A lysine on a strand of the C2 domain of human synaptotagmin-13 presents its positive charge within a site that also holds valines, an isoleucine and methionines. The binder is an antibody Fv. Every gain, loss and neutral result described here, like every structure, is computed rather than measured.

Target sequence: GAGEVLLSISYLPAANRLLVVLIKAKNLHSNQSKELLGKDVSVKVTLKHQARKLKKKQTKRAKHKINPVWNEMIMFELPDDLLQASSVELEVLGQDDSGQSCALGHCSLGLHTSGSERSHWEEMLKNPRRQIAMWH

Starting binder: VH: QVQLVQSGAEVKKPGASVKVSCKASGYTFTDYNIHWVRQAPGQGLEWMGYIYPEFGETKYNEKFKGKATMTSDTSASTAYMELSSLRSDDTAVYYCARTEPYFPLLALYWGQGTTVTVSS VL: DIVMTQSPSTLSASVGDRVTITCKASQSIDIAVAWYQQKPGKAPKLLISDLLPSVSGVPSRFSGSGSGTEFTLTISSLQPDDFATYFCQQILVSPGTFGQGTKLEIK

Folding the sequences together gives this model.
């Protein structure tokens, strides 16, 4: 499989901020990822509203390509009235020695999704100011 | 309850090395970064780096690369920081700290500090 | 690295005073600041961060404000237990750098 990423999300209503914390990943291993063993791994996070990109941010590169650790917080300004129709798309990227990137995996969090990805967004909505962490 | 208990005070001569320990209890040691912070006499706090014990991954403040080496022993739930080639300006209190798991830079739990004195 | 600059370095005040301590970041850290209190011979103690629910045991007279590059810690009515050194820390990106500290002394 593509492996899993541990991240938390929370929303701070008083500050109009969506927080996404990229903690670590495990078992980032696939046929495509074989060529990137020994290469750096990062996560690109795109905030969307009604499927339109609002903002994109990316973690720093981490070594240990199979089980990388980032421990990085990404903040987005997001008005409260946009929150319910918003989503976050994550793309796990590998980078080789030449600087070329390839996608190792992806997931989306939001009410338009299903399973744990939807549940994650729902738990964030139900619990303002709380950090809600899940593996995906 | 979370506790970080550090080794006792050390007095060293210039050129020596010292290894400070930080024993953790009350949580799953491998799940959290341990940060090291120094405070020279009468000075502020200086972040030195961290170790993530599960994989032994470290990140150092550039100022301390080559000076500090951070390691851990997961079977003993203990983090270590070794300072090499000690000079008098390495005299300081050295703290270990564990961050909040979902705010990786926010230091909620601190060890009591270890005083390292370097004098001839 | 993001540089955090505190002012003033030393502040003299009387019990009952309202005091403010300022911290400036060398680049935007949004709201990602933490404040610590340190008493002599003791480790720092987390006091305030906008990123957490309230920290247990911190009196309501302590408050923080600011965003972007400028942040303040306010003590609304100074008590004897509040004489200590205060540090800000940016908690947005590694390394999480600290301000140089503000020593709050009894006048």

Binder residues carry H: for the heavy chain or L: for the light chain, while unprefixed residues, such as that lysine, K24, belong to the target. Numbering is sequential along each chain and follows no antibody scheme.

Problem: What follows from Y to D at position H:52, F to D at H:55 and S to A at L:94?

Solution: Computed binding holds steady, so the starting design stays. The CDR-H2 rings lay against K24, N67 and V69, whereas the short aspartates only graze K24, and H:E54 loses its salt bridge to that lysine. The hydrogen bond from L:94 to K60 uses the binder's backbone and survives.

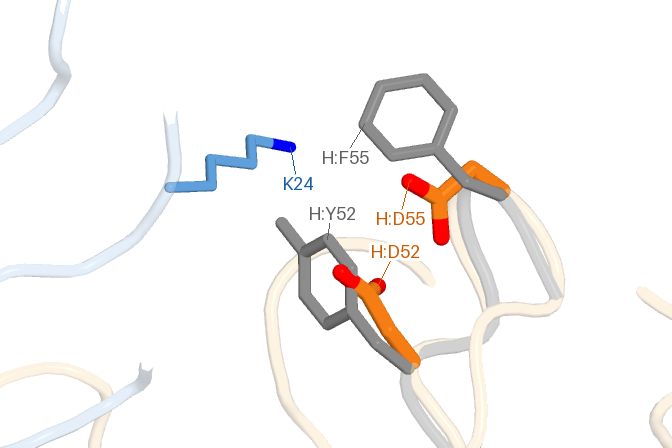
Aspartates at H:52 and H:55 near K24, with the old binder overlaid on the new pose (old side chains gray, new orange, target blue). Dashes in these pictures mark polar contacts in a single prediction; only those that persist from model to model count as bonds in the text.

Problem: How does a variant fare with P to L at position H:104, P to Q at L:53 and I to V at L:91?

Solution: It draws level in the prediction and is set aside. The CDR-H3 leucine covers V21 and N71 as proline did, and L:91 still skims M73. The glutamine reaches R129, but L:I31 leaves M75.

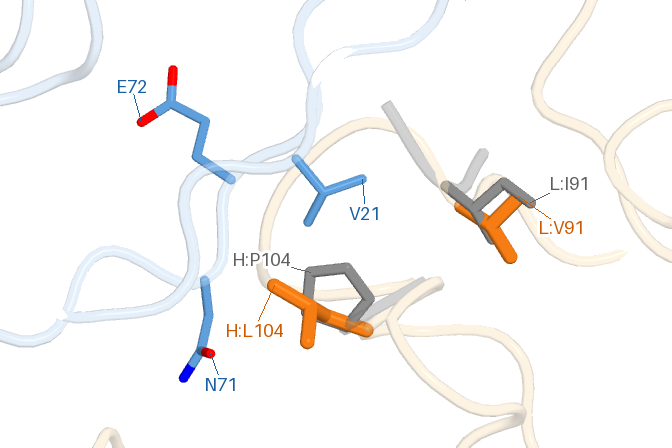
Leucine at H:104 and valine at L:91, with V21, N71 and E72.

Problem: What comes of E to L at position H:57 and Y to L at H:102?

Solution: Predicted affinity hardly moves, and neither is kept. H:L57 adds a nonpolar contact with V69, while H:L102 trades S8, I23 and A133 for S10 and L19. H:Y52 also releases K24, so gains and losses may cancel.

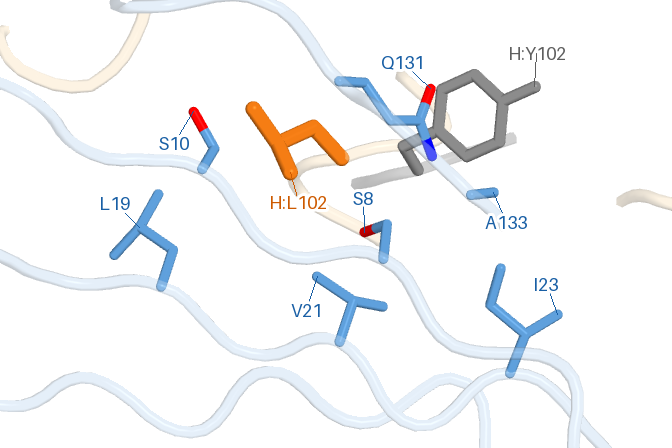
Leucine replacing tyrosine at H:102, among S8, S10, L19, I23 and Q131.

Problem: What about Y to V at position H:102 with P to T at H:104?

Solution: Computed binding goes down sharply, and the variant is dropped. The original residues covered a patch including V21, I23, N71 and Q131. Losing the ring's bulk and proline's rigidity may unsettle CDR-H3, but the new complex is too uncertain to confirm this.

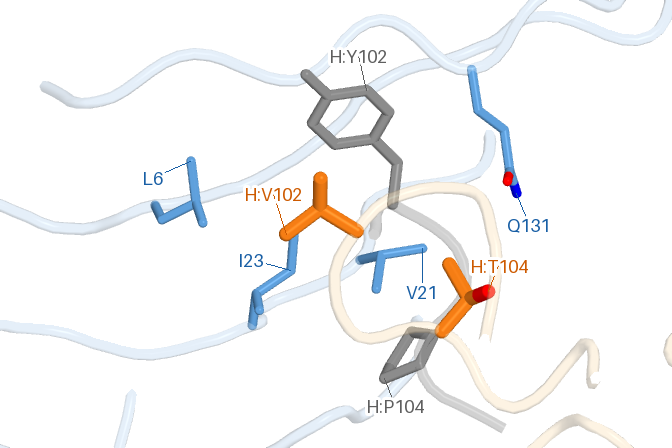
Valine at H:102 and threonine at H:104 near V21, I23 and Q131, with the old binder overlaid.

Problem: What happens with P to W at position H:101, F to T at H:103 and L to Y at L:51?

Solution: The modelled interface deteriorates severely, and the starting design stands. The old side chains met nonpolar residues including L19, M73 and M75. No reliable placement emerges for the variant, so contacts cannot single out a cause.

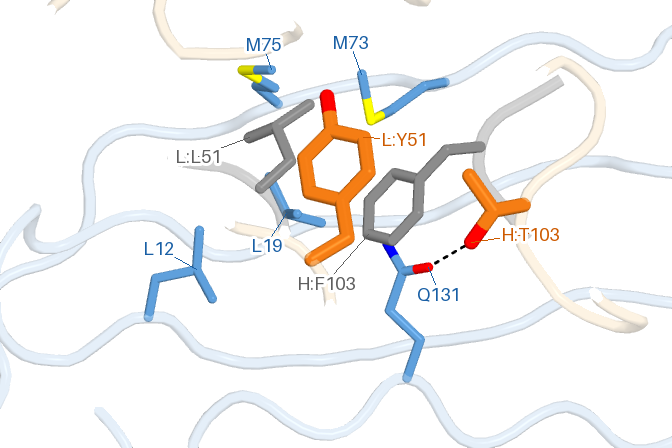
Tyrosine at L:51 and threonine at H:103, with L19, M73, M75 and Q131.

Problem: What is the effect of P to L at position H:101 and F to L at H:103?

Solution: Predicted affinity increases slightly, making this the best design so far. H:L101 rests against I23, which proline scarcely reached, while H:L103 gives up most of phenylalanine's contact with L19, M73 and Q131. The new hydrophobic contact may outweigh that loss, though neither substitution is tested alone.

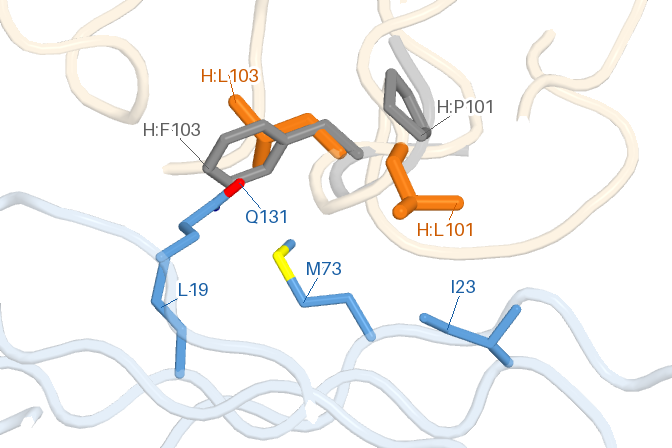
Leucines at H:101 and H:103, with L19, I23, M73 and Q131.

Problem: How does this design respond to Y to L at position H:50, Y to L at H:102 and L to Q at H:103?

Solution: Computed binding is about the same, and none is adopted. H:L50 settles against N71 and H:Q103 against M73, while H:102 keeps its backbone hydrogen bond to Q131. Perhaps offsetting the gains, H:L101 leaves I23 and H:E54 loses its salt bridge with K24.

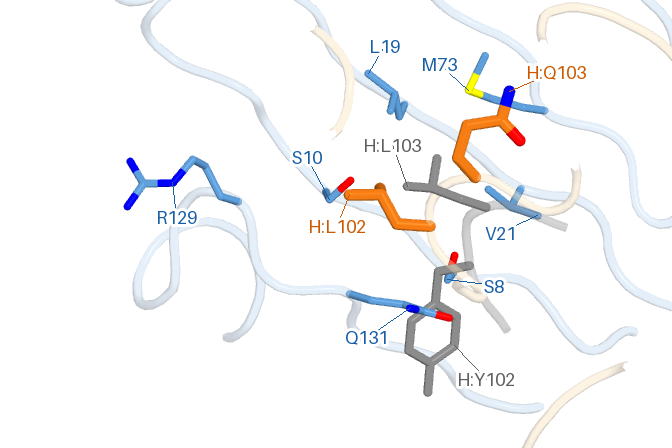
Leucine at H:102 and glutamine at H:103, near S8, L19, M73 and Q131.

Problem: Where do Y to D at position H:52, F to E at H:55 and L to K at L:92 lead?

Solution: The variant comes out slightly behind in the prediction and is discarded. H:D52 forms a salt bridge with K24, and L:K92 bonds to M73 backbone to backbone. However, K24 loses its aromatic cover, H:E55 only brushes N67, and the hydrogen bond from H:N33 to N71 disappears.

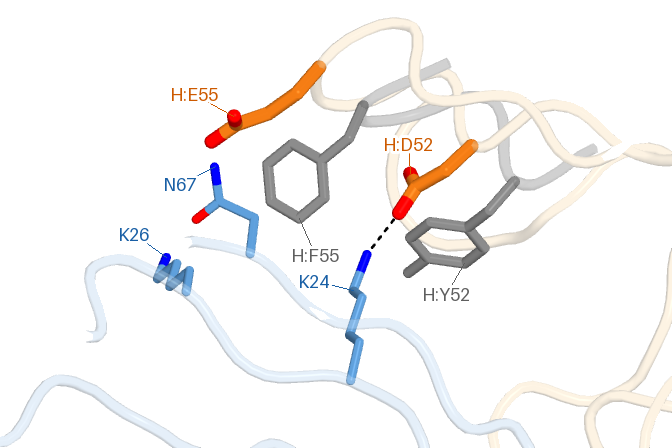
Aspartate at H:52 and glutamate at H:55, with K24, K26 and N67.

Problem: What does L to K at position H:108 do?

Solution: Predicted affinity is essentially unchanged, so leucine stays. Neither side chain at this CDR-H3 position makes lasting contact with the target, which probably explains the indifference.

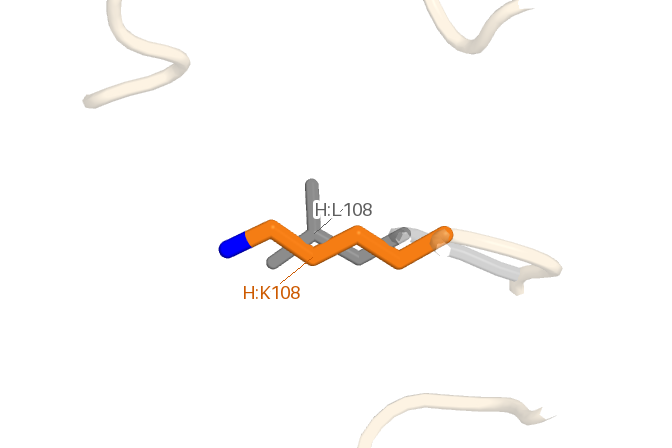
Lysine replacing leucine at H:108, with no target residue near enough to draw.

Problem: What results from F to E at position H:55 alone?

Solution: The modelled interface improves, and glutamate is carried forward. Phenylalanine simply leaned on K24, whereas glutamate forms a salt bridge with it and also touches V69. Charge pairing plausibly supplies the gain, despite lost contacts elsewhere with I23 and M75.

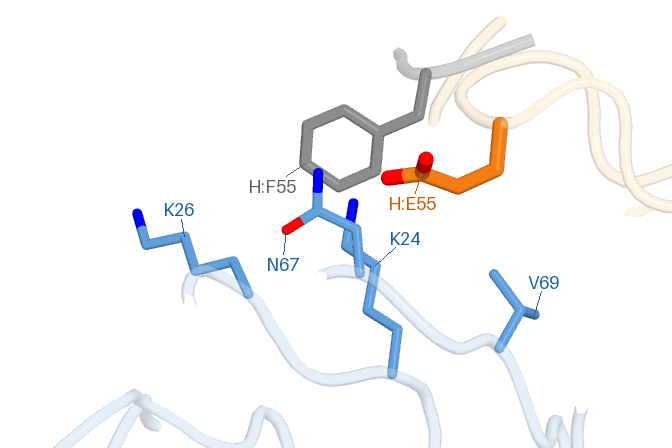
Glutamate replacing phenylalanine at H:55, with K24, K26, N67 and V69.

Problem: How does E to Y at position H:54 compare with the best design so far?

Solution: It is predicted to diminish binding and is rejected. The neutral ring lies against N67, giving up glutamate's salt bridge with K24. Neighbouring H:E55 also turns from K24 to K65, so leaving K24 without these acidic partners is the likely cost.

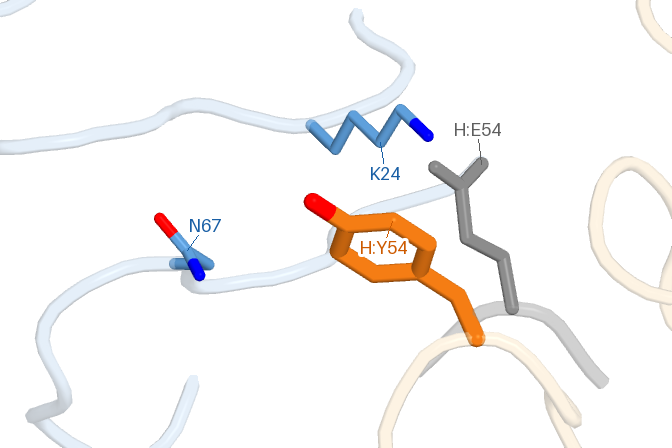
Tyrosine replacing glutamate at H:54, with K24 and N67.

Problem: What follows from Y to D at position H:52, E to F at H:55 and E to V at H:57?

Solution: Computed binding goes up, and all three are kept. H:D52 takes over the salt bridge to K24, while the restored phenylalanine spreads across K24, K26 and N67. H:V57 gives up a salt bridge with K65 but fits against H64 and V69, and H:Y50 gains a hydrogen bond to N71. Earlier variants paired H:D52 with an acid at H:55 without benefit, suggesting that the mix of charge and nonpolar contact matters.

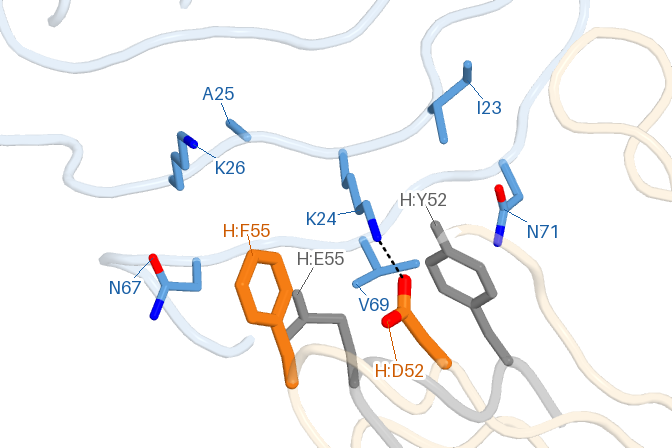
Aspartate at H:52 and phenylalanine at H:55, near K24, K26, N67 and V69.

Problem: What happens with D to S at position H:31 and F to E at H:55?

Solution: The prediction is roughly a tie, so neither is retained. H:31, in CDR-H1, has no stable target contact in either form. Glutamate gains a salt bridge with K24 but surrenders the ring's contacts with K26 and N67.

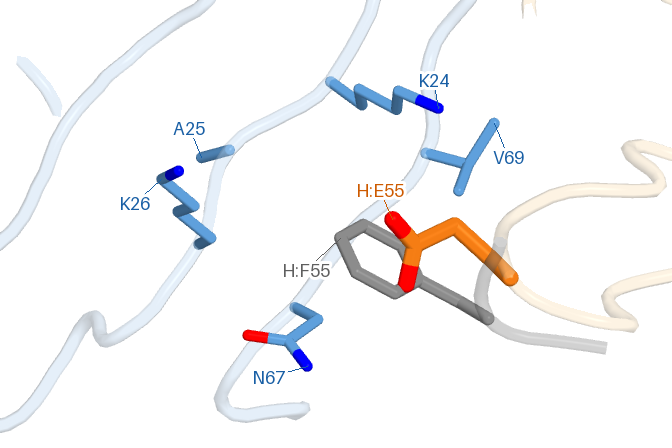
Glutamate at H:55, with K24, K26, N67 and V69.

Problem: What comes of L to N at position H:103 and L to Q at L:52?

Solution: Predicted affinity decreases, and both leucines stay. H:103, previously just brushing M73, gains a backbone hydrogen bond to Q131, and L:52 keeps its own to R129. Hydrophobic contacts from H:L101 to I23 and L:L92 to M75 vanish, but others form, so the contacts leave the decline unexplained.

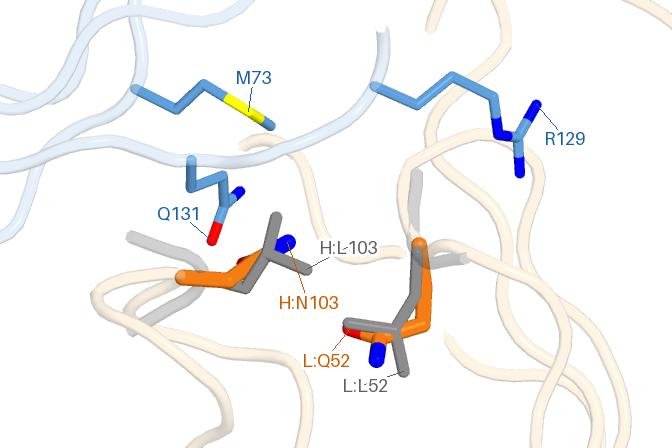
Asparagine at H:103 and glutamine at L:52, with M73, R129 and Q131.

Problem: What is the effect of L to N at position L:51?

Solution: The modelled interface deteriorates slightly, so leucine remains. This CDR-L2 residue sat against M73 and bonded through its backbone to Q131, and asparagine sustains neither contact. A polar amide is probably a poorer neighbour for methionine.

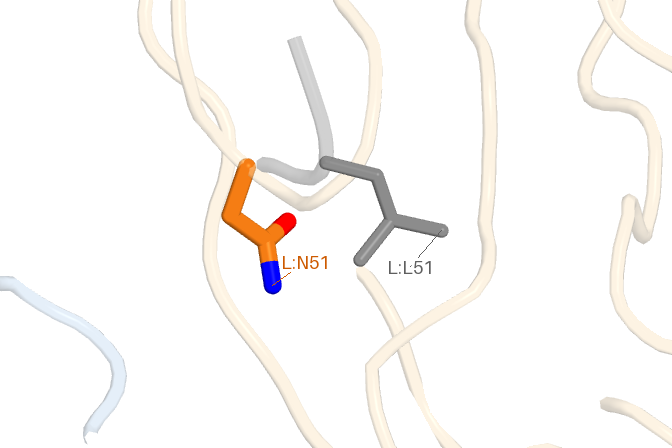
Asparagine at L:51 with the old binder overlaid and no target residue near enough to draw.

Problem: What does F to E at position H:55 do alone, now that H:D52 and H:V57 are present?

Solution: Computed binding stays level, and phenylalanine is retained. Glutamate again trades contacts with K26 and N67 for a salt bridge with K24. The same substitution helped beside H:Y52, but with H:D52 and H:E54 already pairing with the lysine, another acid may add little.

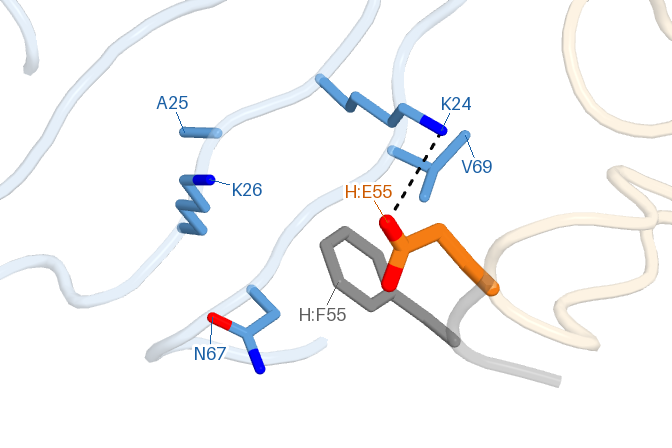
Glutamate in place of phenylalanine at H:55, beside K24, K26, N67 and V69.

The best design overall carries Y to D at position H:52, E to V at H:57, P to L at H:101 and F to L at H:103. It comes out far ahead of the start in the prediction, and its interface is modelled with moderate confidence.

Final binder: VH: QVQLVQSGAEVKKPGASVKVSCKASGYTFTDYNIHWVRQAPGQGLEWMGYIDPEFGVTKYNEKFKGKATMTSDTSASTAYMELSSLRSDDTAVYYCARTELYLPLLALYWGQGTTVTVSS VL: DIVMTQSPSTLSASVGDRVTITCKASQSIDIAVAWYQQKPGKAPKLLISDLLPSVSGVPSRFSGSGSGTEFTLTISSLQPDDFATYFCQQILVSPGTFGQGTKLEIK

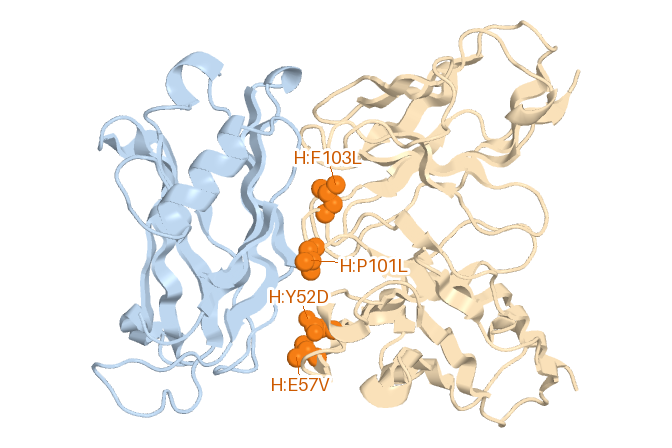
The whole final complex, with the target pale blue, the binder pale orange and side chains that differ from the start as orange spheres.

Against this target, the predictions favor acidic partners for K24 with nonpolar contact around them. CDR-H2 supplies the acids at H:52 and H:54, a phenylalanine at H:55 and a valine at H:57 against H64 and V69. In that setting, glutamate serves about equally well at H:55. Nearby, H:N33 and H:Y50 offer hydrogen bonds to N71.

Across the strands, the predictions favor mostly hydrophobic side chains: H:L101 on I23, H:P104 on V21, L:L51 on M73, and L:I31 and L:L92 on M75. H:Y102 lies against Q131, L:D30 pairs with R17, and the CDR-L2 backbone bonds to R129 and Q131.

They argue against replacing the acid at H:54 with tyrosine, putting asparagine at L:51, or making H:103 and L:52 polar together. Leucine is tolerated at H:102 or H:104, but the largest predicted losses come from valine and threonine at those positions together, and from combining bulky rings at H:101 and L:51 with threonine at H:103.